# An antibody Fv against a DUF3718 domain-containing protein

The site on this DUF3718 domain-containing protein posed a mixed chemical problem. Its helices and loops placed hydrophobic side chains among acidic, basic and amide groups, so a binder had to cover greasy surface without stranding polar atoms away from water. All structures and binding effects described here were computed; none were measured.

Target sequence: MKKTLLLASLIAASVTFAPVTKADNISLRICEYVAANDKNRLRSFMKQNKLKIRTLFGSIECNGQNLLVFAASNSALETGEFIIGKVPSKEVAKHIAEIGKYSKHLEEEAKERVK

Starting Fv: VH: EVQLVESGGGLVQPGGSLRLSCAASGFTFSNFWMNWVRQAPGKGLEWVGEIKSKADGGTTHYAESVKGRFTISRDDSKNSLYLQMNSLKTEDTAVYYCARGIILAPKGLGPISIMDPWGQGTTVTVSS VL: DIVMTQTPLSLSVTPGQPASISCKSSQSLVDSDGRTQLNWVLQKPGQSPQRLIYEVSNLASGVPDRFSGSGSGTDFTLKISRVEAEDVGVYYCMQVLEGTTFGQGTKLEIK

Computed backbone of the complex, before any changes:
């Protein structure tokens, strides 16, 4: 039996799956570091690859969630705070309510960010 | 801090039953798949089974060696994972670990699972 | 069931020297999305297992850069470029394509 993992936020649709790319592995590593709450590894990985969270935020999703909501849903307070500080405040403001569904701490940090 | 703490291990006779618990803290338990993995004395790791999050269907999957005898369940309101073990055999003697299944599915990609963290384990001894 | 076979089952390495562990699966671990469903875990003496490498070559958070993973299809390799005392333990490859199956483990010791 083949292991098929479906996430709640994903719609099961007929799509063409592209082969795994270098960019896909970068996204996978970012998702893992956020979920693991490893701010130092996330920061160094971004720097090593000349990437900025601000630039990637709109294009990266983990488990159907943006990085702010993903950090909150994983209770990843250190990486969540790091991301809140790097994403433009207007963009952070859009996600405060969803963050708060998972993490009161990160909701409060996000509110402070947008003041 | 993310923690998993197993309990309920002990000595039981062949044919007996035992129920293990795994208490989770430091994360939103209901969002994650959960696993049981065991390790017989002096042996390697053996996967026992998994239970998906409710959002992913809440279904279970078992190793053939335990299918029909073991039942995995979860209670998201108590942040707890359970393993009901029936018709126990001496070869079920092991340290039993629970492990959180982290699902990573970047946009446009299928998922891969990682077990992290693992609990400290609880010992089950099946002996006459 | 997918069978995972590790070699060697034990190795003893002088500190600072490289180590290499092979893992072979009884069938391809590439899923329908093109993802290779192979991870590595480490169990240090007296401890619970901990993640090490996921999807062949990705170092988990907290894992030093001296570790690397490679391979494809059915043949995979874990390498440590310079073994340190903290690297002792049992290394397991594991498939996550259909349920989960571990290799037998490779015990790494310092000599």

Binder residues are labelled heavy or light, and numbering runs sequentially along each chain. Each mutant was made from the incumbent, the best design up to that point, and compared with it.

## CDR-H3 and the target surface around Leu28

Heavy P111V was predicted to be a worse binder and was set aside. Heavy Pro111, in CDR-H3, had rested against target Leu5, whereas the valine mutant could not be placed reliably on the target. Proline restricts the backbone, so its loss may have loosened the loop.

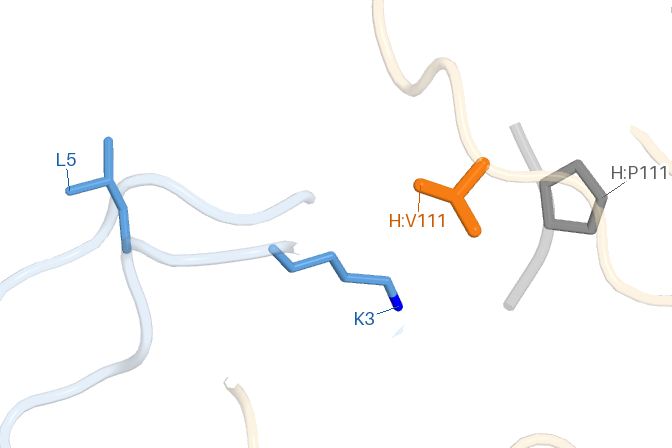
Heavy P111V near target Lys3 and Leu5, with the old side chain gray, the new one orange and target residues blue. In every panel, a dashed line is a polar contact in that particular model; the text goes by what most predictions agree on, which may be fewer bonds.

The neighbouring position received heavy I112V, and predicted binding improved, making this the incumbent. Isoleucine had only grazed target Leu28, while valine packed against it and light Glu55 lost its own contact there. Valine is one carbon smaller, which perhaps let the loop settle more closely on this hydrophobic spot.

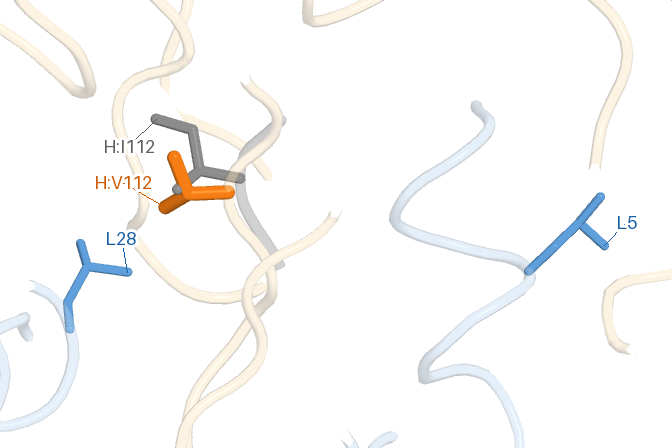
Heavy I112V with target Leu5 and Leu28.

Against the target, the heavy L104Y form was predicted to perform far worse than the incumbent. Heavy Leu104 had lain against target Leu28, Cys31 and Glu32, and with tyrosine no dependable binding arrangement emerged. The rigid ring and its hydroxyl probably needed more room than this helical surface offered.

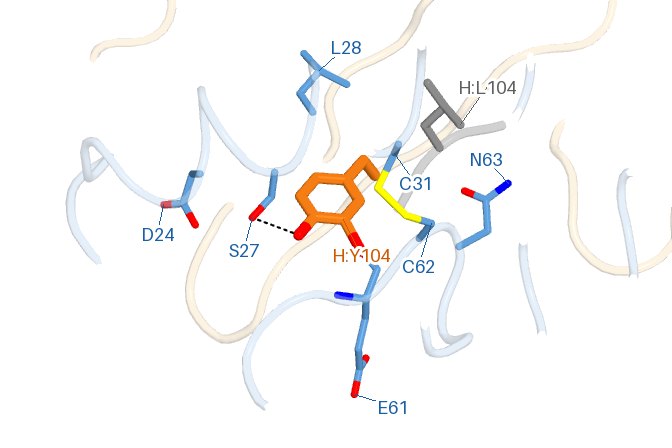
Heavy L104Y with target residues including Leu28, Cys31 and Asn63.

## CDR-L1 and the heavy-chain loops

Light Q37L, in CDR-L1, was a far worse binder by prediction. Light Gln37 had made no consistent target contact, and the mutant's placement was uncertain, so contacts did not explain the loss. The amide may have supported the antibody's own structure through hydrogen bonds that leucine cannot make.

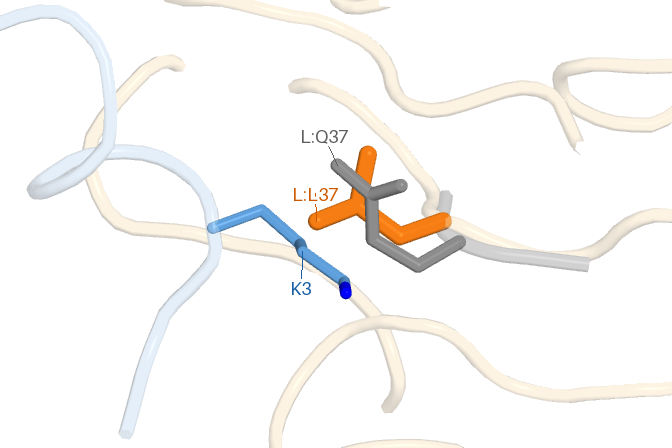
Light Q37L with target Lys3.

Two replacements were made together, heavy G26S and G108D, and the computed outcome was an improvement, so both were carried forward. Heavy Gly26, in CDR-H1, had brushed target Ser75, while heavy Gly108, in CDR-H3, had no regular partner. Neither new residue held a target contact, but light Asp65 gained a salt bridge with target Arg41. The benefit may have been indirect, and neither replacement could be credited alone.

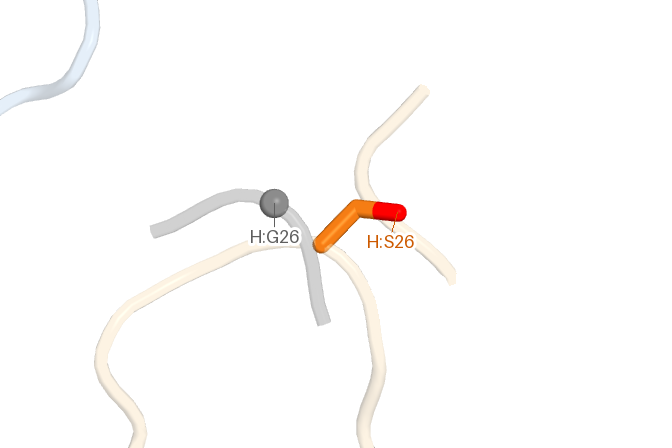
Heavy G26S, with no target residue near enough to draw.

On this new background, the heavy L104Y form again performed far worse than the incumbent in the prediction. Leucine's packing on target Leu28, Cys31 and Glu32 gave way to a poorly defined complex. The repeat strengthened the inference that tyrosine fitted badly here.

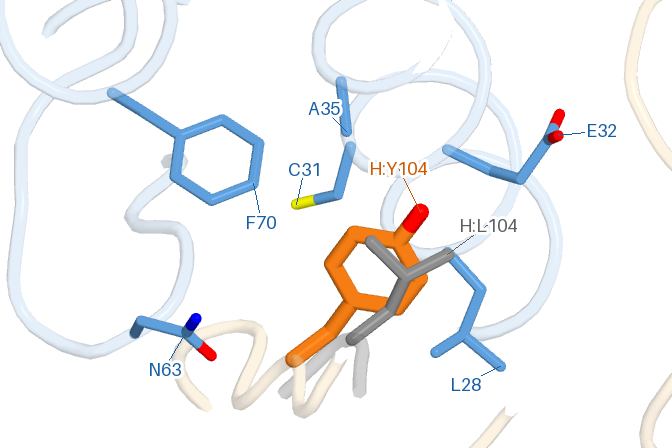
Heavy L104Y with target Leu28, Cys31, Glu32, Ala35, Asn63 and Phe70.

Heavy L109K with light D33F gave a far worse predicted binder. Heavy Leu109 had leaned on target Asp24, while light Asp33 by then had no persistent contact. A lysine near an aspartate might have seemed attractive, but the mutant had no trustworthy pose to support a salt bridge. Either replacement could have caused the loss.

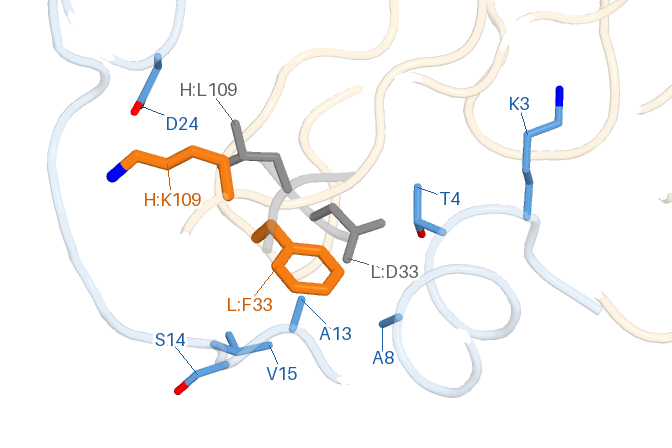
Light D33F and heavy L109K with target residues including Lys3, Val15 and Asp24.

CDR-H3 was changed by heavy A105N, and modelled binding declined steeply. Heavy Ala105 had used its backbone to hydrogen-bond with both the backbone and the side chain of target Asn63. The mutant could not be positioned with confidence. Such bonds require a close approach, which the larger asparagine may have obstructed.

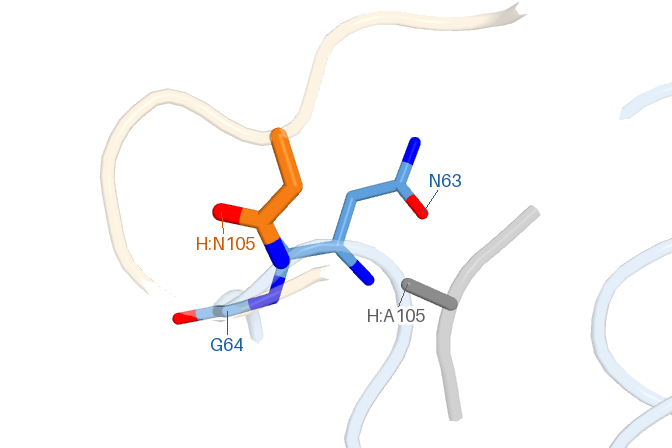
Heavy A105N, laid onto the earlier design's pose, with target Asn63 and Gly64.

## CDR-L2 and the target surface around Glu32

The light S61M form was expected to bind far worse than the incumbent. Light Ser61 had hydrogen-bonded to target Glu32 through both backbone and hydroxyl, while nestling against target Tyr33 and Asp38. The methionine mutant yielded no reliable complex. Removing the hydroxyl and adding bulk probably disrupted a snug polar fit.

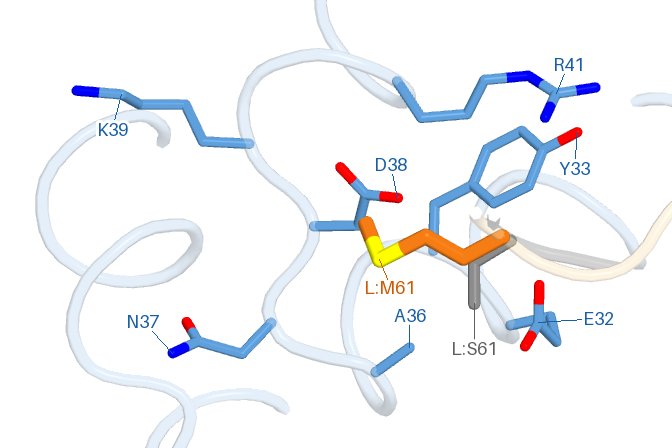
Light S61M, laid onto the earlier design's pose, with target residues including Glu32, Tyr33 and Asp38.

Light A60D was predicted to be a much poorer binder. Light Ala60 had only skimmed target Glu32, Tyr33 and Arg41, and with aspartate the binding geometry was unresolved. Despite the nearby arginine, the new carboxylate may have been repelled by target Glu32 or simply lacked space.

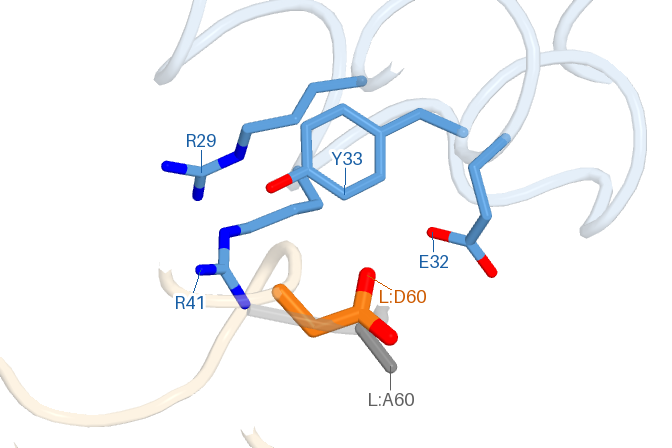
Light A60D, laid onto the earlier design's pose, with target Arg29, Glu32, Tyr33 and Arg41.

## The margins of CDR-H3 and CDR-L2

The binder received heavy S113Y, and the predicted result was an improvement that made it the incumbent. Heavy Ser113 had hydrogen-bonded to target Lys3 in the starting design but no longer held a stable contact, and tyrosine made none either. Meanwhile, heavy Leu104 lost its packing on target Leu28, and light Asp65 its salt bridge. These contacts did not explain the gain, though the ring might have braced CDR-H3 within the antibody.

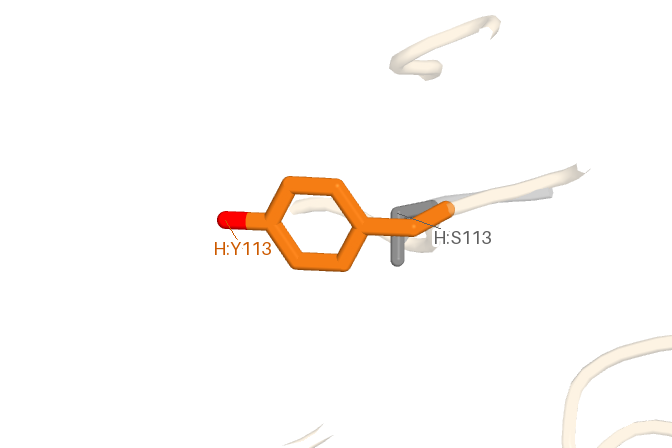
Heavy S113Y, with no target residue close enough to show.

Against the target, the heavy D108M form was computed to perform worse than the incumbent. Aspartate had no lasting target contact, whereas methionine reached target Ala12, and light Arg35 gained a salt bridge with target Asp24. Added contacts were therefore no guarantee of progress. Aspartate may have better suited a loop position open to water.

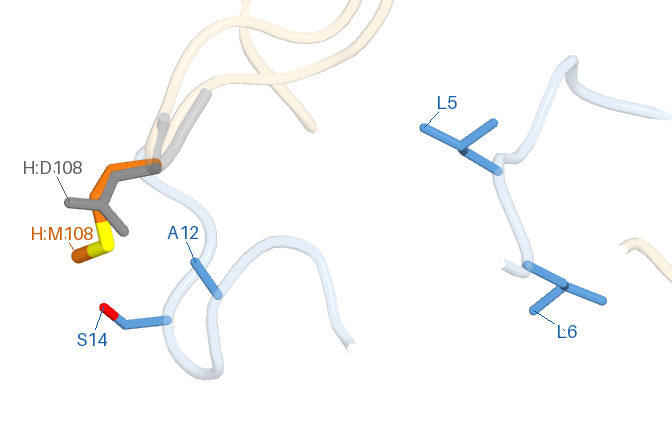
Heavy D108M with target Leu5, Leu6, Ala12 and Ser14.

Light N58Y, in CDR-L2, was predicted to be roughly neutral and was not kept. Asparagine had touched target Arg29, while tyrosine spread across target Asn25, Leu28 and Arg29. Heavy Phe32 also came to rest on target Asn74. The position apparently had room for a ring but gained little from it.

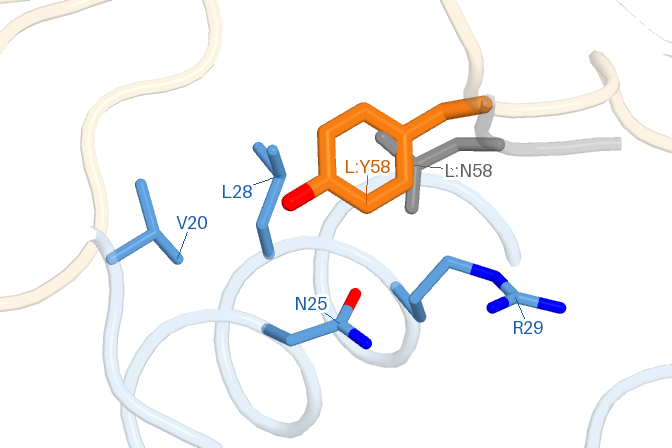
Light N58Y with target Val20, Asn25, Leu28 and Arg29.

## The contact face of CDR-H3

Heavy K107F and L109K were introduced together, and predicted binding fell sharply. Phenylalanine preserved the backbone hydrogen bond with target Glu61, but traded lysine's packing on that residue for target Ser27, Ser59 and Ile60. Heavy Lys109 lost leucine's contact with target Asp24. Elsewhere, heavy Ser26 gained a backbone hydrogen bond to target Ser75, and heavy Thr28 met target Tyr102. Both pairs containing heavy L109K fared badly, which made it a suspect, although it was never tested alone.

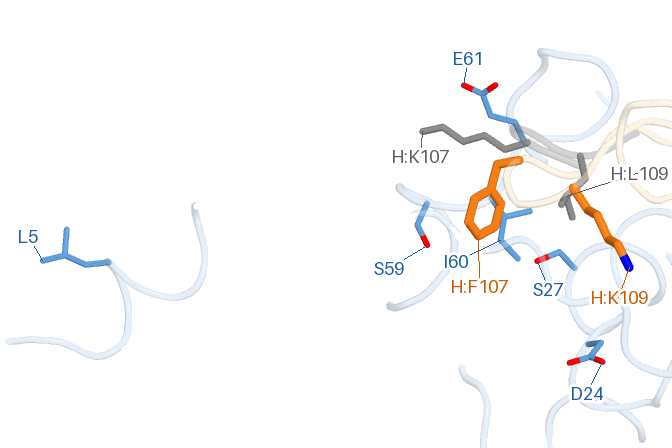
Heavy K107F and L109K with target Leu5, Asp24, Ser27, Ser59, Ile60 and Glu61.

The heavy L104I form was predicted to perform on a par with the incumbent, so leucine stayed. Isoleucine kept the packing on target Cys31 and Glu32 and restored contact with target Leu28. Set beside the tyrosine mutants, this suggested that the position needed a medium-sized aliphatic side chain, with some freedom in its branching.

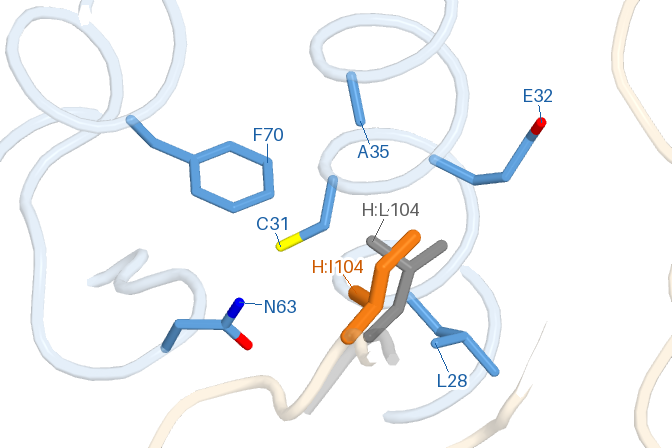
Heavy L104I with target Leu28, Cys31, Glu32, Ala35, Asn63 and Phe70.

## The interface as a whole

The best design carried heavy G26S, G108D, I112V and S113Y, with the light chain unchanged. It was predicted to bind far better than the start, and its interface was modelled with moderate confidence.

Final Fv: VH: EVQLVESGGGLVQPGGSLRLSCAASSFTFSNFWMNWVRQAPGKGLEWVGEIKSKADGGTTHYAESVKGRFTISRDDSKNSLYLQMNSLKTEDTAVYYCARGIILAPKDLGPVYIMDPWGQGTTVTVSS VL: DIVMTQTPLSLSVTPGQPASISCKSSQSLVDSDGRTQLNWVLQKPGQSPQRLIYEVSNLASGVPDRFSGSGSGTDFTLKISRVEAEDVGVYYCMQVLEGTTFGQGTKLEIK

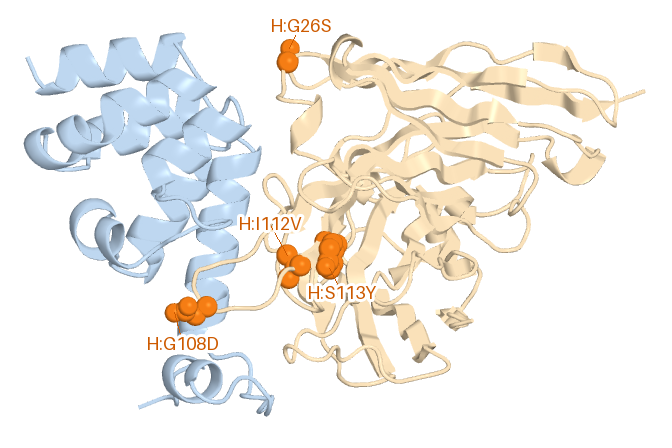
The final complex, with the target pale blue, the binder pale orange and side chains differing from the start as orange spheres.

The predictions favored a CDR-H3 that met the target's polar groups largely with its backbone: heavy Ile103 and Ala105 bonded to target Asn63, and heavy Lys107 to target Glu61. Nonpolar heavy Leu104, Pro106, Leu109 and Val112 covered the helix from target Asp24 to Glu32. On the heavy chain, the preferred residues were leucine or isoleucine at 104, a small alanine at 105, proline at 111 and compact valine at 112. Away from direct contact, heavy Asp108 and Tyr113 were favored.

On the light chain, Arg51 formed a salt bridge with target Glu32, Tyr54 packed on target Leu28 and Glu32, and the backbone of residues 61 to 63 bonded to target Glu32, Asp38 and Arg41. Here the predictions favored small, uncharged light Ala60 and Ser61, along with polar light Gln37 outside the contacts. They argued against a tyrosine at heavy 104, extra bulk at heavy 105 or light 61, an acid at light 60 and, less certainly, lysine at heavy 109.